The target is an NYN domain-containing protein from an Ignavibacteria bacterium.

Target sequence: MKIYLIDGNNVLRADKNWNKLFLEDPERAKNLLVQKVVDFLRDRNNKAIIFFDGFKFIHSHTKVSNKVEIKHAKNKTADETILVTIEKHTNKKNLIIVSNDIELRNKAKLYQCQIESSEDFIKDLHKAKTSSGNLDKPDSKGEDLNYWLRVFGEGDDEE

Starting minibinder sequence: SPVSDLSNAELAAEVRRMAEAARPDLKEALWNLYYVADDLAEAGELSPELAEFFRVLISYYRWGMMDDPKLQRLIRRAGRRLTQ

All structures and binding effects described here are computed predictions, not measurements.

## Trial 1: Position 73

The binder is modified by R to K at position 73, and its predicted affinity holds about steady. In helix 4, either side chain rests against the target's L149. Both offer a long carbon stem with a positive tip, which probably explains the similarity. The starting design remains the parent sequence, the best design so far and the one that receives the next edit.

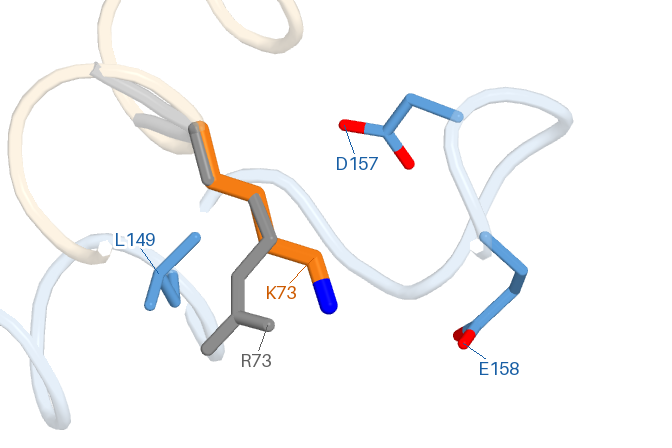
R to K at position 73 near target L149, D157 and E158, with the old side chain gray (overlaid on the new pose), the new one orange and target residues blue. Here and below, any dashes link polar atoms that lie close in one sampled model; a bond that most other predictions lack is treated as absent in the text.

## Trial 2: Position 60

Relative to the parent sequence, Y to I at position 60 weakens the predicted association. The binder's Y60, in helix 3, lies against target P138, D144 and L145 and hydrogen bonds to D144. The variant cannot be placed reliably, but isoleucine's shorter reach and missing hydroxyl are plausible causes. Y60 stays.

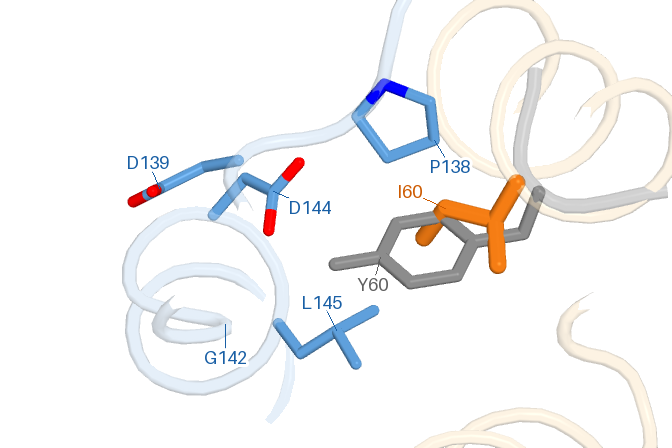
Y to I at position 60, overlaid on the parent's pose beside target P138, D144 and L145.

## Trial 3: Position 49

With E to Q at position 49, the binder is predicted to perform much like the parent sequence. This helix 3 glutamate only grazes the target's W148, whereas glutamine settles against it. Removing the charge at nearly the same size apparently offers little, and the edit is not kept.

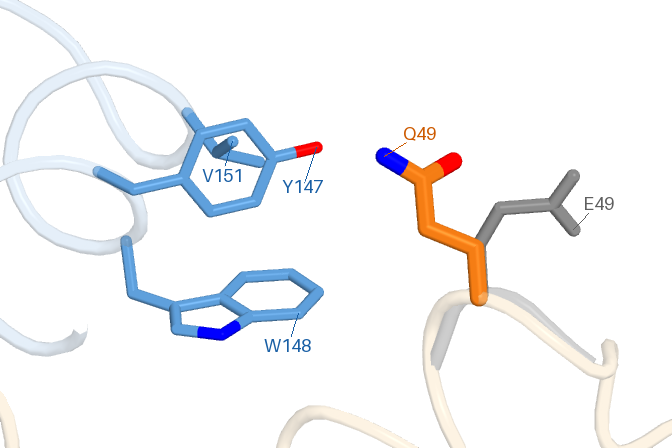
E to Q at position 49 near target Y147, W148 and V151, with the parent overlaid on the new pose.

## Trial 4: Position 78

The edit is A to M at position 78, and the modelled affinity falls. The binder's A78, in helix 4, meets target F152 with just a methyl group. The variant's binding mode is uncertain, but there may be too little room beside that ring for methionine. Alanine is retained.

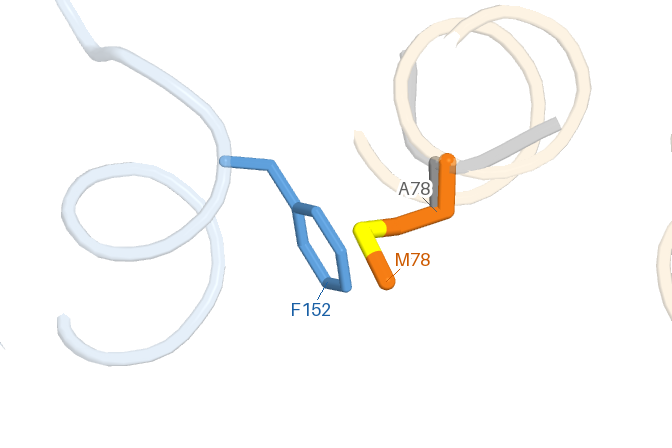
A to M at position 78, superimposed on the parent's pose next to target F152.

## Trial 5: Position 49

Compared with the parent sequence, E to M at position 49 strengthens the predicted association. Where glutamate only brushes target W148, methionine contacts N17, W18, H126 and W148. The binder also shifts, so that its S47 hydrogen bonds to target N17 and its P48 meets target K123 and H126.

A flexible, nonpolar side chain can mould itself to aromatic rings. Since neutral glutamine brings no clear gain, this property probably matters more than the loss of charge. M49 joins the parent sequence.

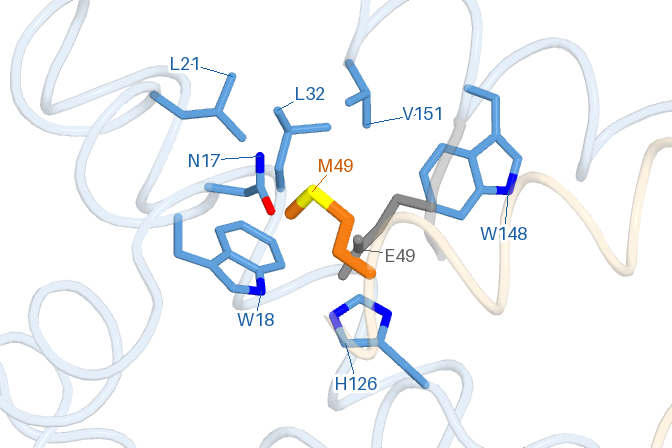
E to M at position 49 among target N17, W18, L21, H126 and W148.

## Trial 6: Position 71

Carrying L to V at position 71, the binder is predicted to underperform the parent sequence. Either residue touches target L145 from helix 4, but the neighbouring binder K70 loses its packing against target L145, N146 and L149. Binder V56 gains contact with target D144. The shorter, beta-branched valine may alter how this stretch of helix sits, and leucine is kept.

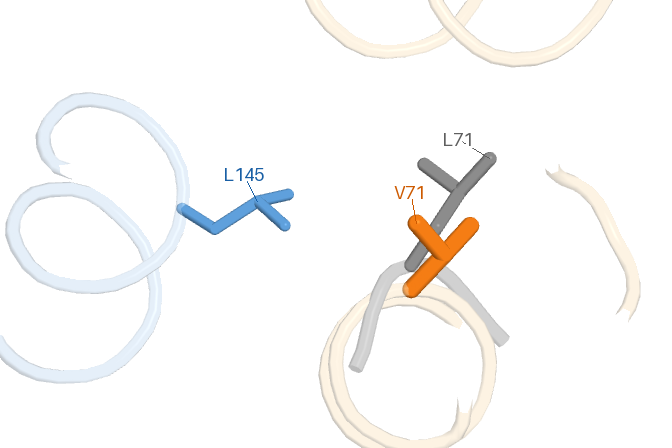
L to V at position 71 beside target L145.

## Trial 7: Position 53

The binder receives F to K at position 53, and its predicted affinity drops sharply. Its F53, in helix 3, nestles against target W148 and F152. No dependable pose emerges for the variant. Lysine removes the ring and would bring a charge into an aromatic cluster, probably at a high cost in lost hydration. The edit is discarded.

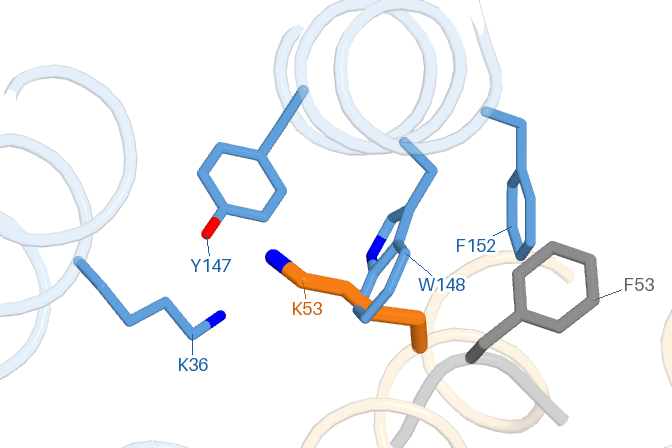
F to K at position 53, overlaid on the parent's pose near target W148 and F152.

## Trial 8: Positions 8 and 61

Relative to the parent sequence, N to D at position 8 together with Y to E at position 61 strengthens the computed association. These positions, in helices 1 and 3, make no persistent target contact before or after, so contacts do not explain the gain. Both edits add negative charge, which could act at a distance or on the binder's own fold, but neither can be credited alone. Both are carried forward.

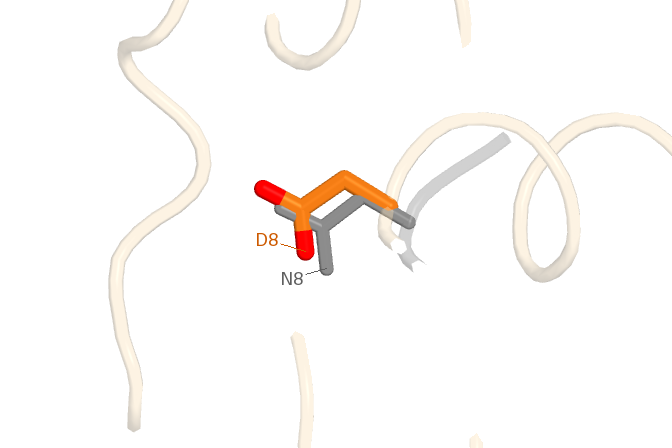
N to D at position 8, with no target residue near enough to be drawn.

## Trial 9: Positions 52 and 71

With E to Q at position 52 and L to D at position 71, the binder is predicted to fall far short of the parent sequence. Its E52, in helix 3, forms a salt bridge with target K36, hydrogen bonds to H126 and lies against H126 and W148. Binder L71 touches target L145.

The variant's placement is unresolved. Glutamine cannot form the salt bridge, and aspartate would set a charge against a hydrophobic side chain. Either or both could be responsible, and neither is kept.

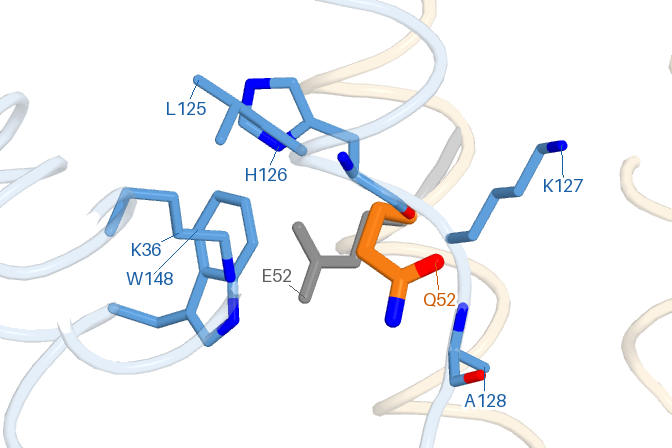
E to Q at position 52, superimposed on the parent's pose near target K36, H126 and W148.

## Trial 10: Position 47

The binder is altered by S to L at position 47, and its expected affinity falls steeply. S47, in the loop before helix 3, hydrogen bonds to target N17, whereas leucine has no hydroxyl and finds no lasting contact. The binder moves, and its P48 leaves target I122, K123 and H126. The small polar residue seems to help seat this end of the helix, and it stays.

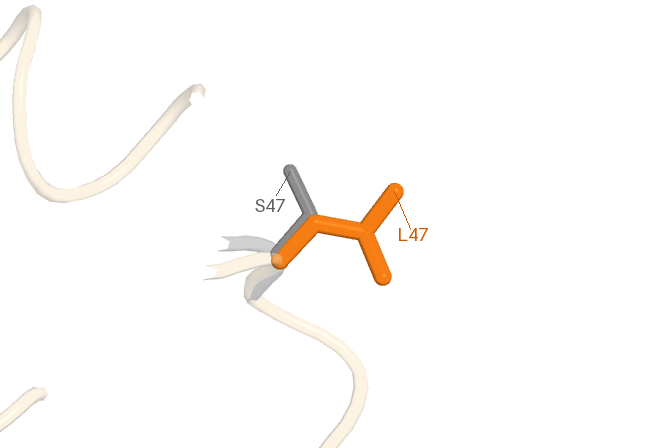
S to L at position 47, with the parent overlaid on the new pose and no target residue close enough to show.

## Trial 11: Positions 50 and 53

Against the parent sequence, L to I at position 50 plus F to P at position 53 greatly weakens the predicted association. In helix 3, binder L50 contacts target N17 and F152, while binder F53 contacts target W148 and F152. The variant has no trustworthy pose. Proline removes an aromatic ring and tends to break helices, making it a likely cause, though isoleucine may contribute. Both edits are dropped.

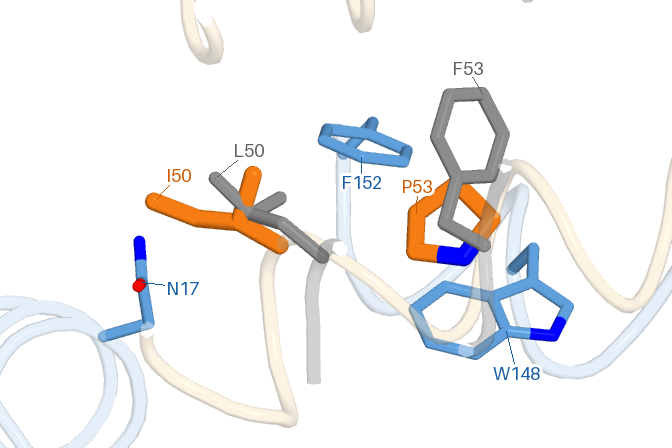
L to I at position 50 and F to P at position 53, overlaid on the parent's pose near target N17, W18 and F152.

## Trial 12: Position 49

Bearing M to H at position 49, the binder is predicted to do far worse than the parent sequence. M49 sits among target N17, W18, L21, H126 and W148. Histidine instead hydrogen bonds to target Y147 and touches W148 and V151.

The pose changes, bringing binder E61 into a salt bridge with target R28 and binder W63 against target K36 and H126. Meanwhile binder S47 loses target N17, and binder P48 loses target I122 and K123. A rigid, polar ring apparently cannot fill methionine's place, so M49 remains.

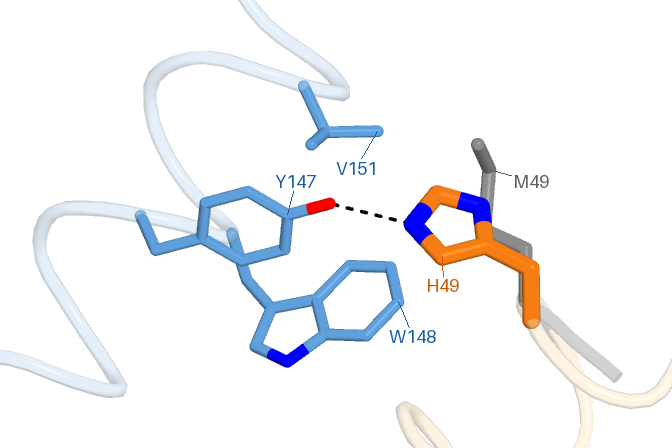
M to H at position 49 near target Y147, W148 and V151, with the parent superimposed on the new pose.

## Trial 13: Position 59

The edit is S to W at position 59, and the predicted affinity rises. This helix 3 serine hydrogen bonds to the backbone of target D136. Tryptophan also makes such a bond and adds packing against target K137 and P138. Binder W63 gains contact with D136, while binder V3 gives up its hydrogen bond and packing there.

The indole probably helps by combining a hydrogen bond donor with a broad face that covers the target's loop. W59 enters the parent sequence.

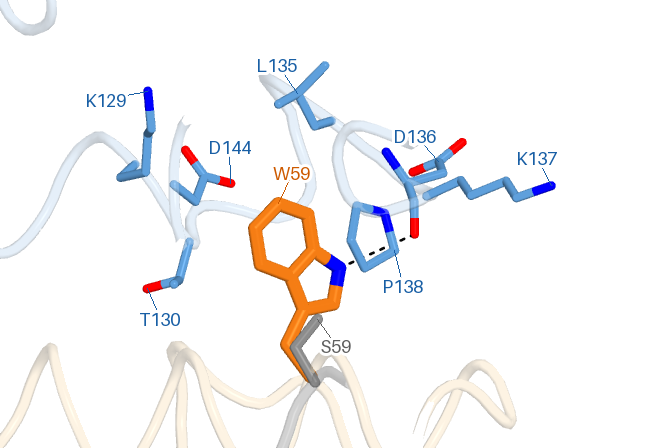
S to W at position 59 beside target D136, K137 and P138.

## Trial 14: Position 52

Relative to the parent sequence, E to S at position 52 severely weakens the modelled association. Serine preserves the hydrogen bond to target H126 and the packing against H126 and W148, but the salt bridge to K36 disappears.

Elsewhere, binder P48 and R55 lose contacts with target H126, and binder R81 loses its salt bridge to target E24. New hydrogen bonds from binder S47 and M49 to target D15, and M49 packing against target V151, do not compensate. Glutamate's charge and reach appear to hold the interface in register, and E52 is retained.

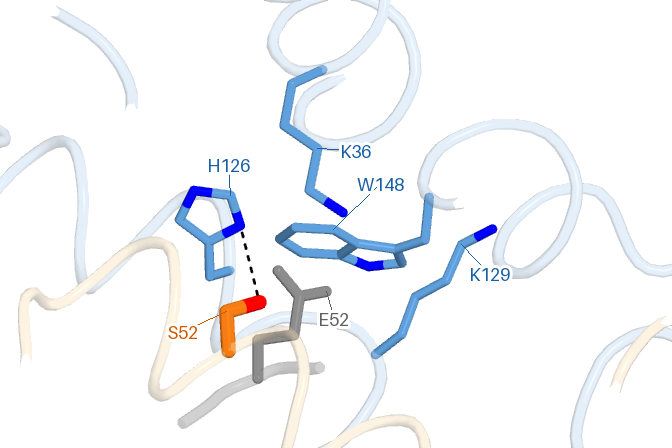
E to S at position 52 near target K36, H126 and W148.

## Trial 15: Position 73

With R to I at position 73, the binder is predicted to roughly match the parent sequence. Arginine leans on target L149, which isoleucine scarcely reaches. Since lysine is also tolerated, neither this contact nor the charge seems to contribute much. The parent sequence is unchanged.

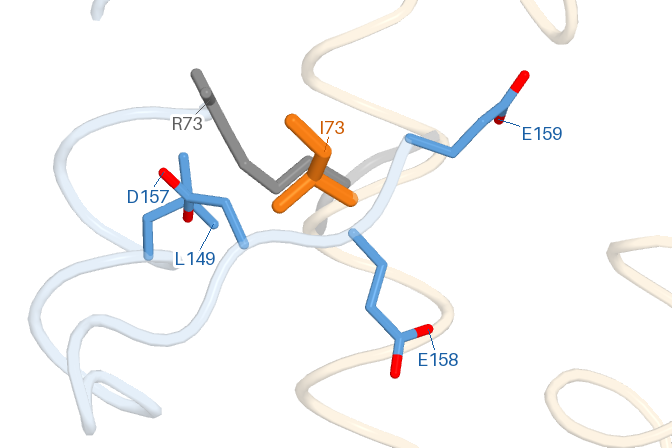
R to I at position 73 near target L149, D157, E158 and E159.

## Trial 16: Position 81

The binder is modified by R to K at position 81, and its computed affinity stays about level. From helix 4, either residue forms a salt bridge with target E24 and rests against F152. A positive charge on a long stem appears sufficient to preserve these contacts. The parent sequence keeps R81.

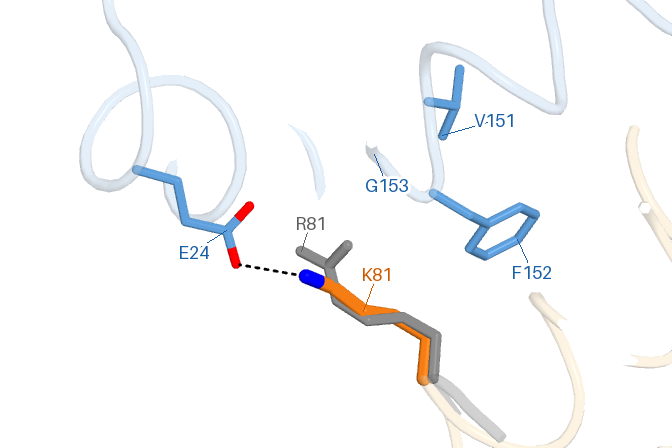
R to K at position 81 beside target E24 and F152.

## Trial 17: Position 48

Compared with the parent sequence, P to G at position 48 greatly weakens the predicted association. At the start of helix 3, the proline ring fits against target I122, K123 and H126, whereas glycine only skims D15, I122 and H126. Binder S47, M49 and R55 lose contacts with target N17, L21 and H126, respectively.

A new salt bridge from binder E45 to target K16 and contacts from binder W59 to target G133 do not offset this. Proline probably supplies both a nonpolar surface and backbone rigidity, which glycine lacks. The edit is not kept.

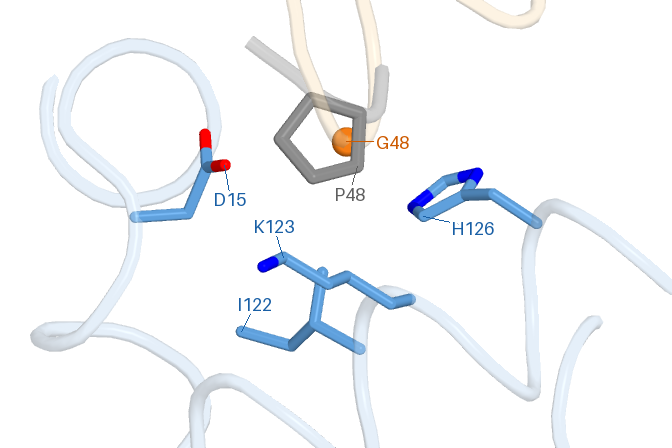
P to G at position 48 near target D15, I122, K123 and H126.

## The resulting design

The best design overall comes from trial 13 and is predicted to be far better than the start. It carries N to D at position 8, E to M at position 49, S to W at position 59 and Y to E at position 61.

Final sequence: SPVSDLSDAELAAEVRRMAEAARPDLKEALWNLYYVADDLAEAGELSPMLAEFFRVLIWYERWGMMDDPKLQRLIRRAGRRLTQ

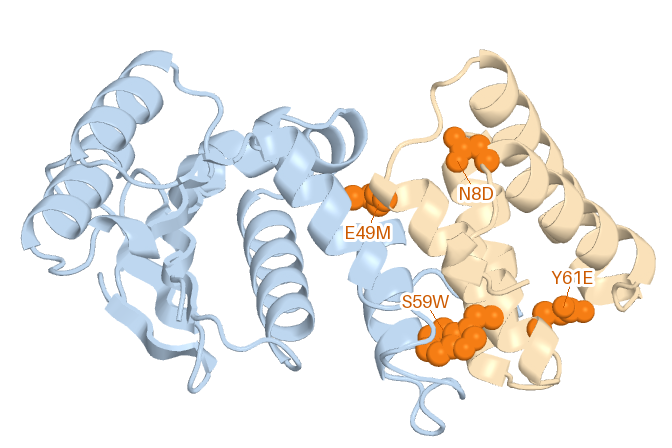
The whole final complex, with the target pale blue, the binder pale orange and side chains that differ from the start as orange spheres.

## What this target wants from a binder

The predictions favor a hydrophobic face on helices 3 and 4, where binder F53, V56, L71, L74, A78 and L82 cover target L145, W148, L149 and F152. Among the residues tried, they prefer an aromatic ring at 53, leucine at 71 and a small side chain at 78. Along the target's loop around P138, they favor large aromatics at 59 and 60.

Around the start of helix 3, the preferred arrangement is a small hydrogen bonding residue at 47, proline at 48, flexible and nonpolar methionine at 49, and glutamate at 52 to pair with target K36. Position 73 is permissive, and 81 accepts either arginine or lysine. Binder D8 and E61 are favored as a pair, for reasons the contacts do not reveal.

The predictions argue against shrinking the side chain at 48, 52, 60 or 71, adding bulk at 47 or 78, and placing histidine at 49 or lysine at 53. Proline at 53 and aspartate at 71 also look unfavorable, though each is tested only alongside another edit.